Reading a Minibinder Interface on a Micromonosporaceae Helix-Turn-Helix Protein

The starting design is a 69-residue minibinder whose two helices lie against a helix-turn-helix protein from Micromonosporaceae. All effects on binding described here, like the structures behind them, come from computer prediction and not from experiments.

Target sequence: MNVFTLVTENNRDDSGLDVLRRRLQLAHQEARRPTYRMIGGQTGLSASTICRIFTARKPPAWDNLRRVLEALGIPAETVDETWHELWLNAENDAHPIPVQLVEGLSVPGREHCPDCGAWIADTDTHDSLHRRLDRLERLVRRLSAEQLQTP

Starting binder: SLSRREKREIAIDIAEEARRYSEAIVADASINIAALGSLEDSAEELEVAERQFATLPRLLREARRRLAA

In silico complex, binder last:
């Protein structure tokens, strides 16, 4: 994928399903693009089911997606944490309403956040949002780290 | 080791930071919607905010699990 393609994929039609589809396509490439039949053999799913998962026209059943991700070599921790959230977002967006008006036009100096998809109108406000999330995550992790240190 | 009091203090901090993260989501969405200027773009930014809010129940459930352990 070249730089122009990455800029084009930064388009404003990103539903939870679109995000899931792009991340799944990238994961497939990173696994060296096993055939749908190879994935089917590892998961017990038909090649047509695998194809439907990768085209992601609607959210797949979580169990099926999980099996495919494991077949692609994705660690269980990443599946249960990152991918489950992506799937939940796709499930929450499971409606056929197309996102329109964002024609994939990139405005110089303005873009969607690559991490969360928000339109960045004010960098300081958006950075504060991510700092709050990071702080919240650190507080939750502190509970785990303190428990591991407890004799 | 983490005492019962220390666990409660961290839980209070988590609740406060969850509130502040929720406020930051709303503030960011408000500014972005004002800048975009269309109903359809506004709906898209609300969908982004909804996905950002979706992280809260996941993090709070994890915190609950760790407090119960």
């Amino acid at each position: 994928m070249n730089v122009f393609t990455l800029v084009t994929e930064n388009n404003r039609d990103d539903s939870g399903l679109d995000v899931l589809r792009r991340r799944l396509q990238l994961a497939h490439q990173e696994a060296r693009r096993p055939t749908y039949r190879m994935i089917g053999g590892q998961t017990g799913l038909s090649a047509s089911t695998i194809c439907r998962i990768f085209t992601a026209r609607k959210p797949p059943a979580w169990d099926n997606l999980r099996r495919v991700l494991e077949a692609l070599g994705i660690p269980a921790e990443t599946v249960d944490e990152t991918w489950h959230e992506l799937w939940l977002n796709a499930e929450n967006d499971a409606h056929p309403i197309p996102v329109q008006l964002v024609e994939g036009l990139s405005v110089p100096g303005r873009e969607h956040c690559p991490d969360c998809g928000a339109w960045i109108a004010d960098t300081d406000t958006h950075d504060s949002l991510h700092r709050r999330l990071d702080r919240l995550e650190r507080l939750v992790r502190r509970l785990s780290a303190e428990q591991l240190q407890t004799p | 080791s983490l005492s019962r009091r220390e666990k409660r203090e961290i839980a209070i901090d988590i609740a406060e930071e969850a509130r502040r993260y929720s406020e930051a989501i709303v503030a960011d969405a408000s500014i972005n919607i004002a800048a975009l200027g269309s109903l359809e773009d506004s709906a898209e930014e609300l969908e982004v905010a909804e996905r950002q809010f979706a992280t809260l129940p996941r993090l709070l459930r994890e915190a609950r699990r760790r407090l119960a352990a």

Below, residues numbered up to 69 belong to the binder, and all higher numbers to the target. The binder's first helix follows the target helix from Thr125 to Leu143, placing Ile14, Tyr21 and Ile25 against a stripe of leucines and Glu17 beside arginines. Its second helix runs back toward the target loop around Trp119. Each variant is made from, and compared with, the best design so far, called the incumbent.

1. The first variant combines A27K and D28N in helix 1 with E45D and A54E in helix 2. Ala27 grazes Thr125, Asp28 hydrogen-bonds to His126, Glu45 bonds to the Trp119 backbone, and Ala54 has no regular partner. Predicted binding is essentially unchanged, so the starting design stays. In a shifted pose, Lys27 rests on Thr125, Asp45 keeps the backbone bond and Asn28 loses the bond to His126. Small gains and losses may cancel.

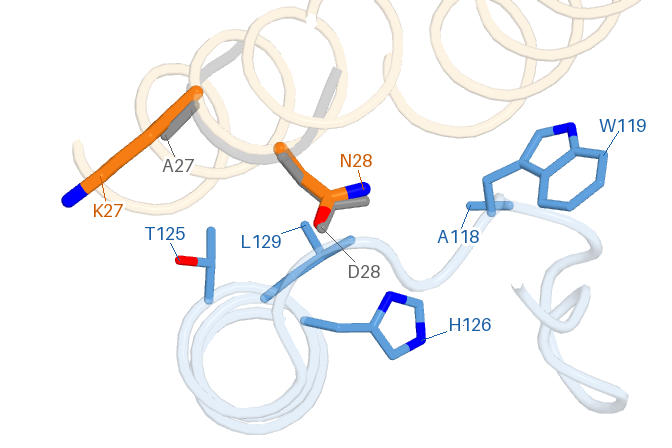
D28N and A27K near target Thr125, His126 and Leu129, with old side chains gray, new ones orange and target residues blue. Each close-up shows one of several predicted models, with close polar atoms joined by dashes; only those that persist from model to model count as bonds in the text.

2. E17S replaces a helix 1 glutamate that forms salt bridges with Arg132 and Arg135 and lies against Leu136 and Leu139. The prediction shows no appreciable change in binding, and the incumbent stands. Serine retains only Leu136 as the binder repositions. The contacts do not explain why losing the charge pairing costs so little.

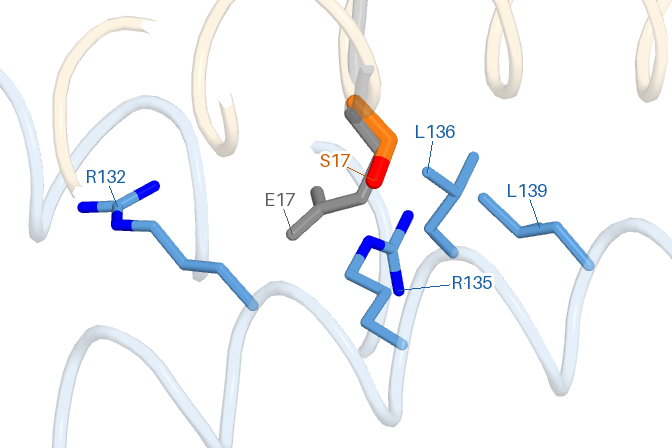
E17S beside target Arg132, Arg135, Leu136 and Leu139.

3. D41N removes a charge from a helix 2 residue with no lasting target contact. Binding is predicted to stay about level, and the substitution is not kept. Asn41 also lacks a partner, which probably accounts for the indifference.

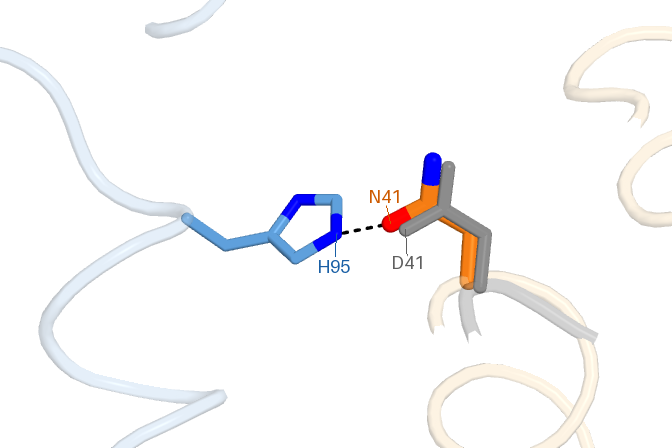
D41N with target His95.

4. D13M alters a helix 1 aspartate that rests on Leu139. This is predicted to leave binding much as it is, so the incumbent remains. Methionine touches the same leucine, and Arg66 gains a hydrogen bond to Ser144. The greasier side chain apparently finds little more to cover.

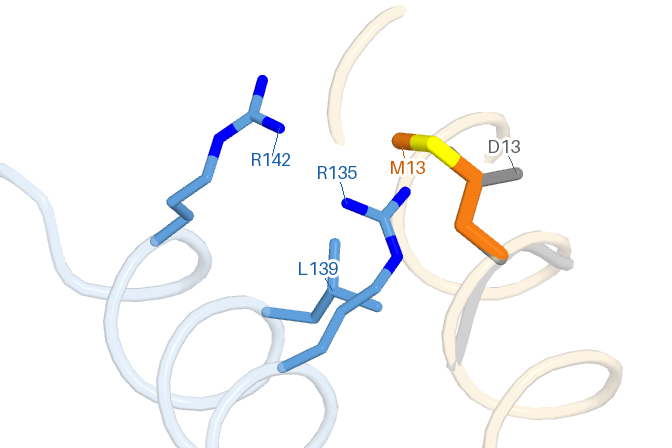
D13M near target Arg135, Leu139 and Arg142.

5. E44R reverses the charge at a helix 2 position that makes no consistent contact. It is predicted to improve binding, and the variant becomes the incumbent. Arg44 has no steady partner here either. Arg66 bonds to Ser144, but it did so in variant 4 without benefit, so the contacts leave the gain unexplained.

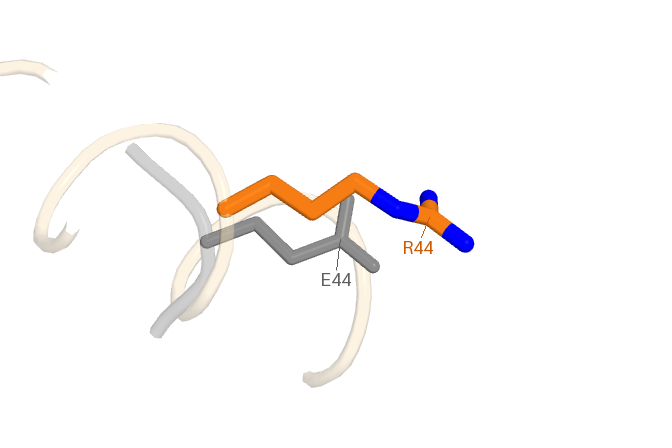
E44R, with no target residue near enough to draw.

6. L2F, I10R, I33W and R66Q come together. Leu2, in the opening loop, touches Glu146; in helix 1, Ile10 lies on Arg142 and Leu143 while Ile33 is unengaged; and Arg66 of helix 2 bonds to Val140, Ser144 and Gln147. The set is predicted to impair binding severely and is discarded. No reliable pose emerges. Placing Arg10 beside Arg142 could cause repulsion, but no substitution is tested alone.

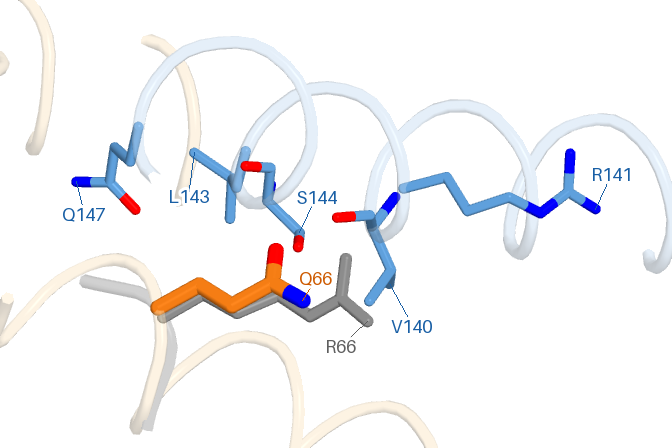
R66Q near target Val140, Leu143, Ser144 and Gln147.

7. I31A shortens an isoleucine late in helix 1 that sits against Ala121, Asp122 and Thr125. The model predicts impaired binding, and Ile31 stays. Alanine only brushes Ala121, the pose moves, and Asp28 leaves Thr125. The larger branched side chain probably braces this end of the interface.

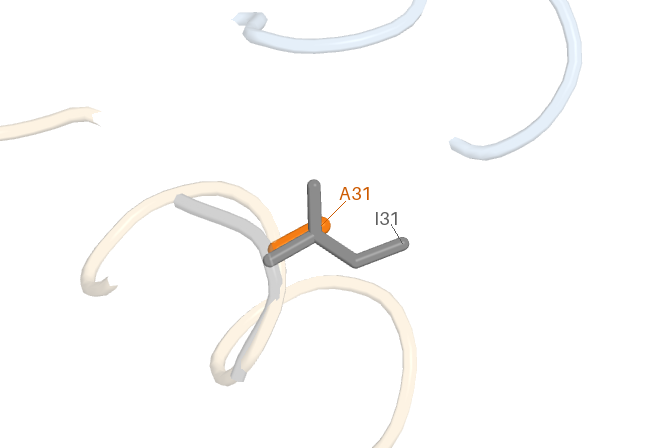
I31A, with no target residue within drawing range.

8. E17D, A34Y and A35V in helix 1 accompany L36I in the following loop. Glu17 pairs with Arg132 and Arg135, Ala34 is free of the target, Ala35 skims Trp119 and Ala121, and Leu36 leans on Trp119. Together they are predicted to impair binding greatly, and none is retained. The binder cannot be placed with confidence. Added bulk and branching near the turn may be responsible, though the shorter acid could also contribute.

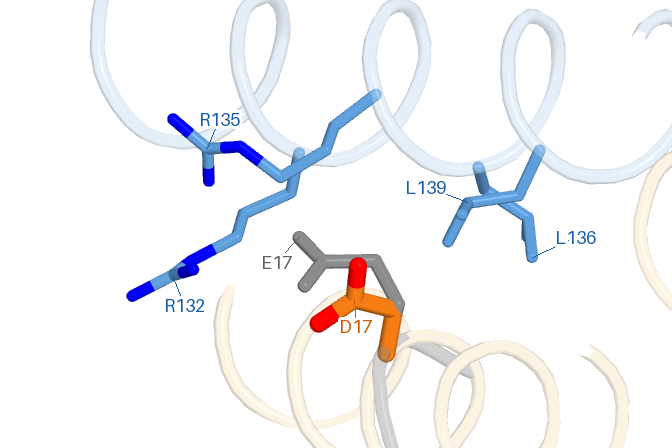
E17D beside target Arg132, Arg135, Leu136 and Leu139.

9. Q52F exchanges a helix 2 glutamine that only just reaches Cys116, Ala118 and Leu129. The substitution is predicted to improve binding and joins Arg44 in the incumbent. Phenylalanine settles against Ile97, Cys116 and Leu129, and Tyr21 extends to Leu136, although Glu17 loses its bridge to Arg135. The ring likely fills a nonpolar hollow that the polar amide left largely empty.

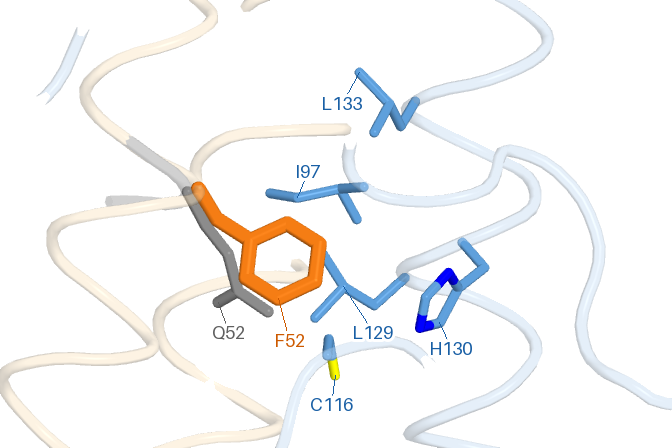
Q52F among target Ile97, Cys116, Leu129, His130 and Leu133.

10. E17S returns, now with Arg44 and Phe52 present. Here Glu17 bridges to Arg132 and lies along Arg135, Leu136 and Leu139. This time it is predicted to impair binding, and glutamate is kept. Serine scarcely reaches any of these partners. The repositioning seen in variant 2 may have compensated for the loss there, which suggests that a residue's value depends on the rest of the design.

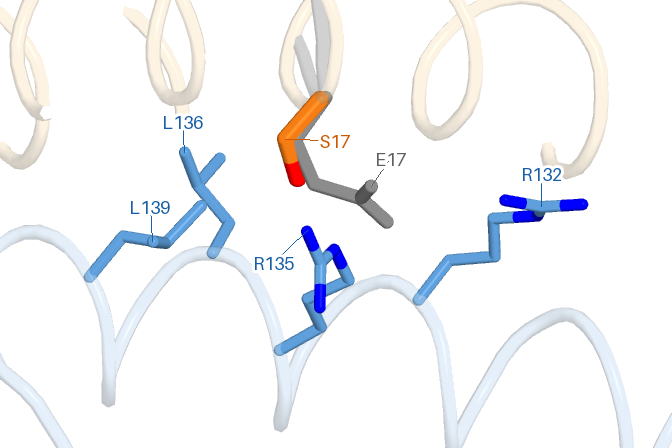
E17S facing target Arg132, Arg135, Leu136 and Leu139.

11. A35V, on its own, enlarges the last residue of helix 1, which lightly touches Trp119 and Ala121. Binding is predicted to be impaired, so the incumbent holds. Valine presses on Ala121, while Ile31 loses that contact. It may displace a useful neighbor, and its branched side chain is also less suited to a helix.

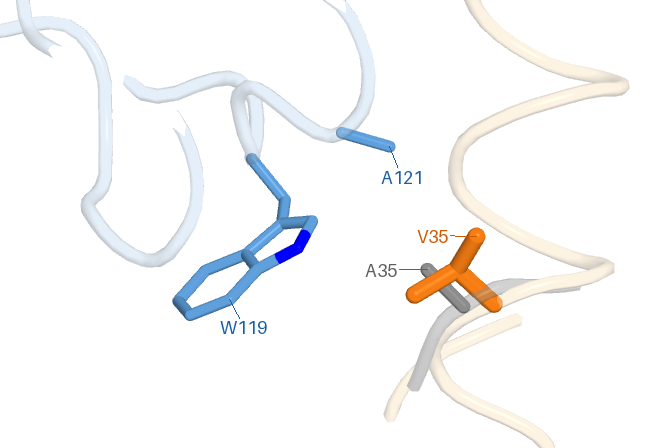
A35V next to target Trp119 and Ala121.

12. A35G is combined with D41N, A54E and R66G in helix 2. Ala35 grazes Trp119 and Ala121, Asp41 is unengaged, Ala54 brushes Leu88, Asn89 and Asn92, and Arg66 bonds to the backbone of Val140 and Arg141 while lying on Leu143 and Ser144. The combination is predicted to improve binding, and all four enter the incumbent. The new residues make little or no contact, but the pose shifts: Glu17 regains Arg135, Phe52 reaches His130, and Asn32 trades Trp119 for a backbone hydrogen bond to Arg110. Better seating may explain the gain, which cannot be assigned to one substitution.

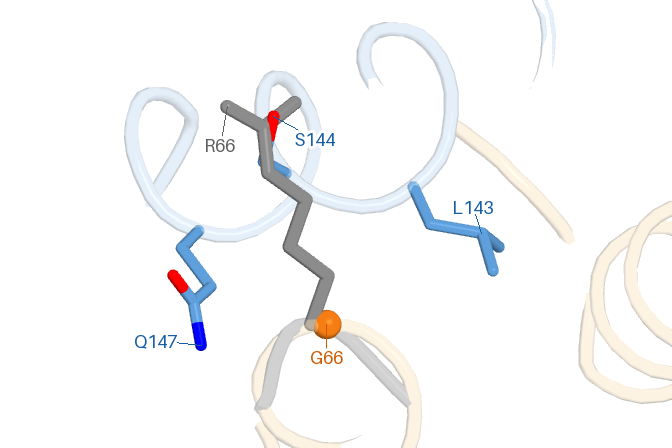
R66G near target Leu143, Ser144 and Gln147.

13. I10W puts a large ring in helix 1 where isoleucine meets Arg142 and Leu143. It is predicted to impair binding and is dropped. Tryptophan adds Leu139, but the binder shifts, pulling Lys7 and Ile14 off Leu143 and Asp13 off Leu139. The ring seems to gain its contact by prying its neighbors away.

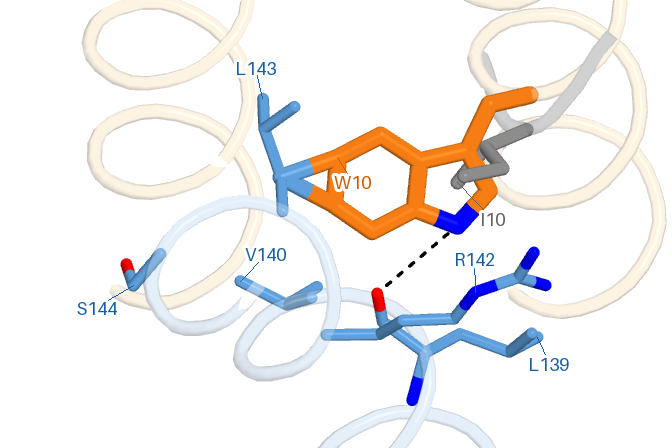
I10W against target Leu139, Arg142 and Leu143.

14. R51N changes a helix 2 arginine with no persistent target partner. The predicted result is heavily impaired binding, and Arg51 stays. Asparagine has no partner either, yet the pose moves, separating Glu17 from Leu139 and Ile31 from Ala121 and Asp122. Direct contacts do not explain so large an effect; lost positive charge or a less stable helix might.

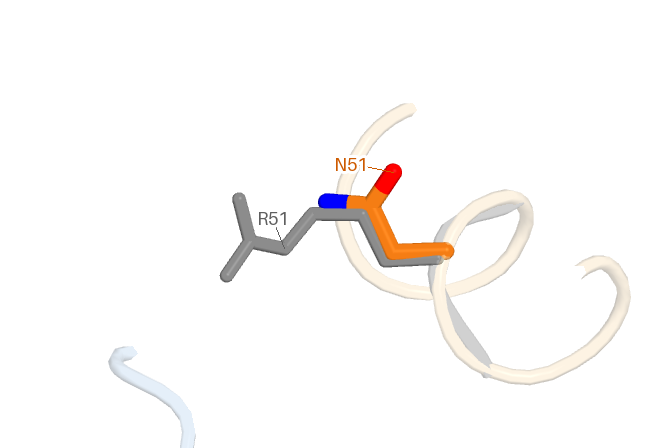
R51N, with no target residue close enough to show.

15. I14D introduces an acid in helix 1 where isoleucine nestles among Leu139, Val140 and Leu143. This is predicted to impair binding drastically, and the incumbent is unchanged. The model finds no dependable pose. Burying a charge against these nonpolar side chains would strip it of water without offering a partner, the likely cause.

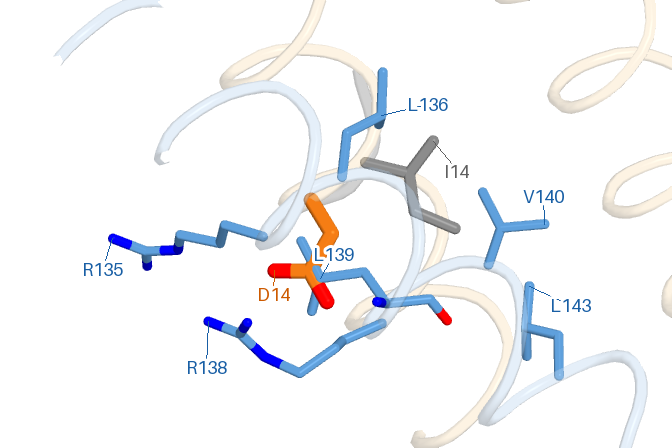
I14D near target Leu136, Leu139, Val140 and Leu143.

16. D13M and R20Q in helix 1 are joined by S38K in the loop and E47G in helix 2. Asp13 touches Leu139, Arg20 lies against the like-charged Arg132, and Ser38 and Glu47 have no regular partners. Predicted binding is sharply impaired, and the set is rejected. No trustworthy pose is available to interpret. D13M was neutral in an earlier background, so suspicion falls more on the others, including a glycine that could loosen helix 2.

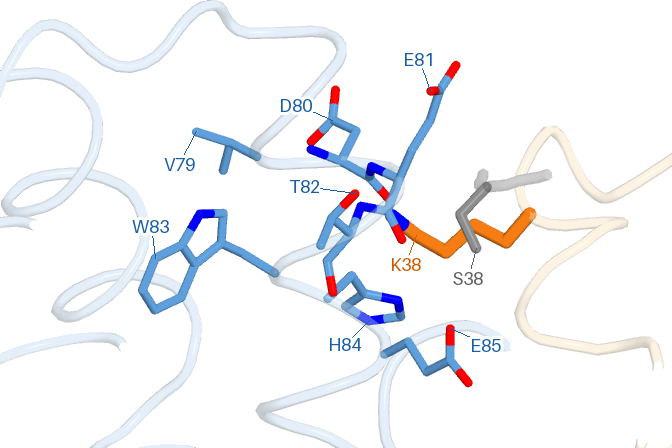
S38K with the target stretch from Val79 to Glu85.

17. D28N and G35A in helix 1 come with G37A in the loop and L39A in helix 2. Asp28 bonds to His126 and touches Leu129, Gly35 grazes Arg110, and Gly37 and Leu39 are unengaged. The variant is predicted to impair binding and is not adopted. In a shifted pose, Asn28 loses His126, Ile31 leaves Ala121, and Asn32 swings from Arg110 back to Trp119. Variant 1 lost the His126 bond without a net penalty, so the changes around the turn may matter too.

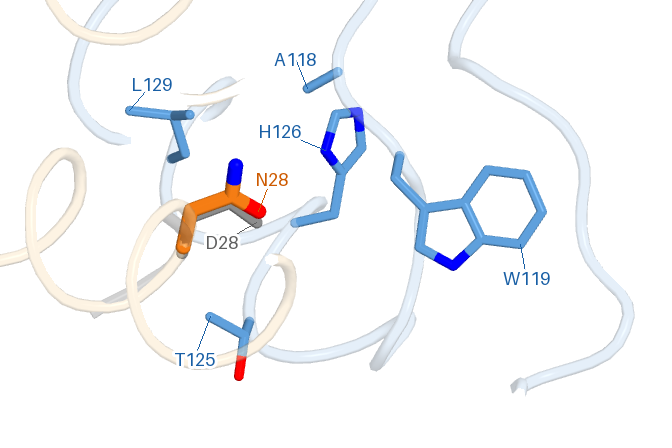
D28N near target Thr125, His126 and Leu129.

The best design overall is variant 12, carrying A35G, D41N, E44R, Q52F, A54E and R66G. It is predicted to bind far better than the start, with a confidently modelled interface in which Arg44 now rests on Trp119.

Final binder: SLSRREKREIAIDIAEEARRYSEAIVADASINIAGLGSLENSARELEVAERFFETLPRLLREARRGLAA

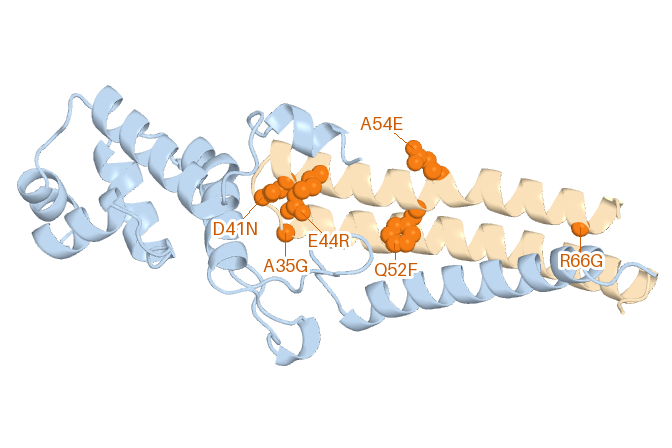
The final complex, with the target pale blue, the binder pale orange and side chains that differ from the start as orange spheres.

For this target, the predictions favor nonpolar cover along Leu129, Leu133, Leu136, Leu139, Val140 and Leu143. The binder supplies it through Ile10, Ile14, Tyr21, Ile25 and Leu59, with an aromatic ring at 52 reaching between Cys116 and the target helix. Substitutions directly support Ile10, Ile14 and Phe52; the others are inferred from contacts alone. At the edges, the predictions favor glutamate at 17 facing Arg132 and Arg135, a sizeable hydrophobic residue at 31, a small one at 35, and arginines at 44 and 51, whose benefit the contacts do not explain. Asp28 and Glu45 supply modelled hydrogen bonds to His126 and the Trp119 backbone. The changes to avoid are a buried charge at 14, tryptophan at 10, alanine at 31, valine at 35, asparagine at 51 and, once Arg44 and Phe52 are in place, serine at 17.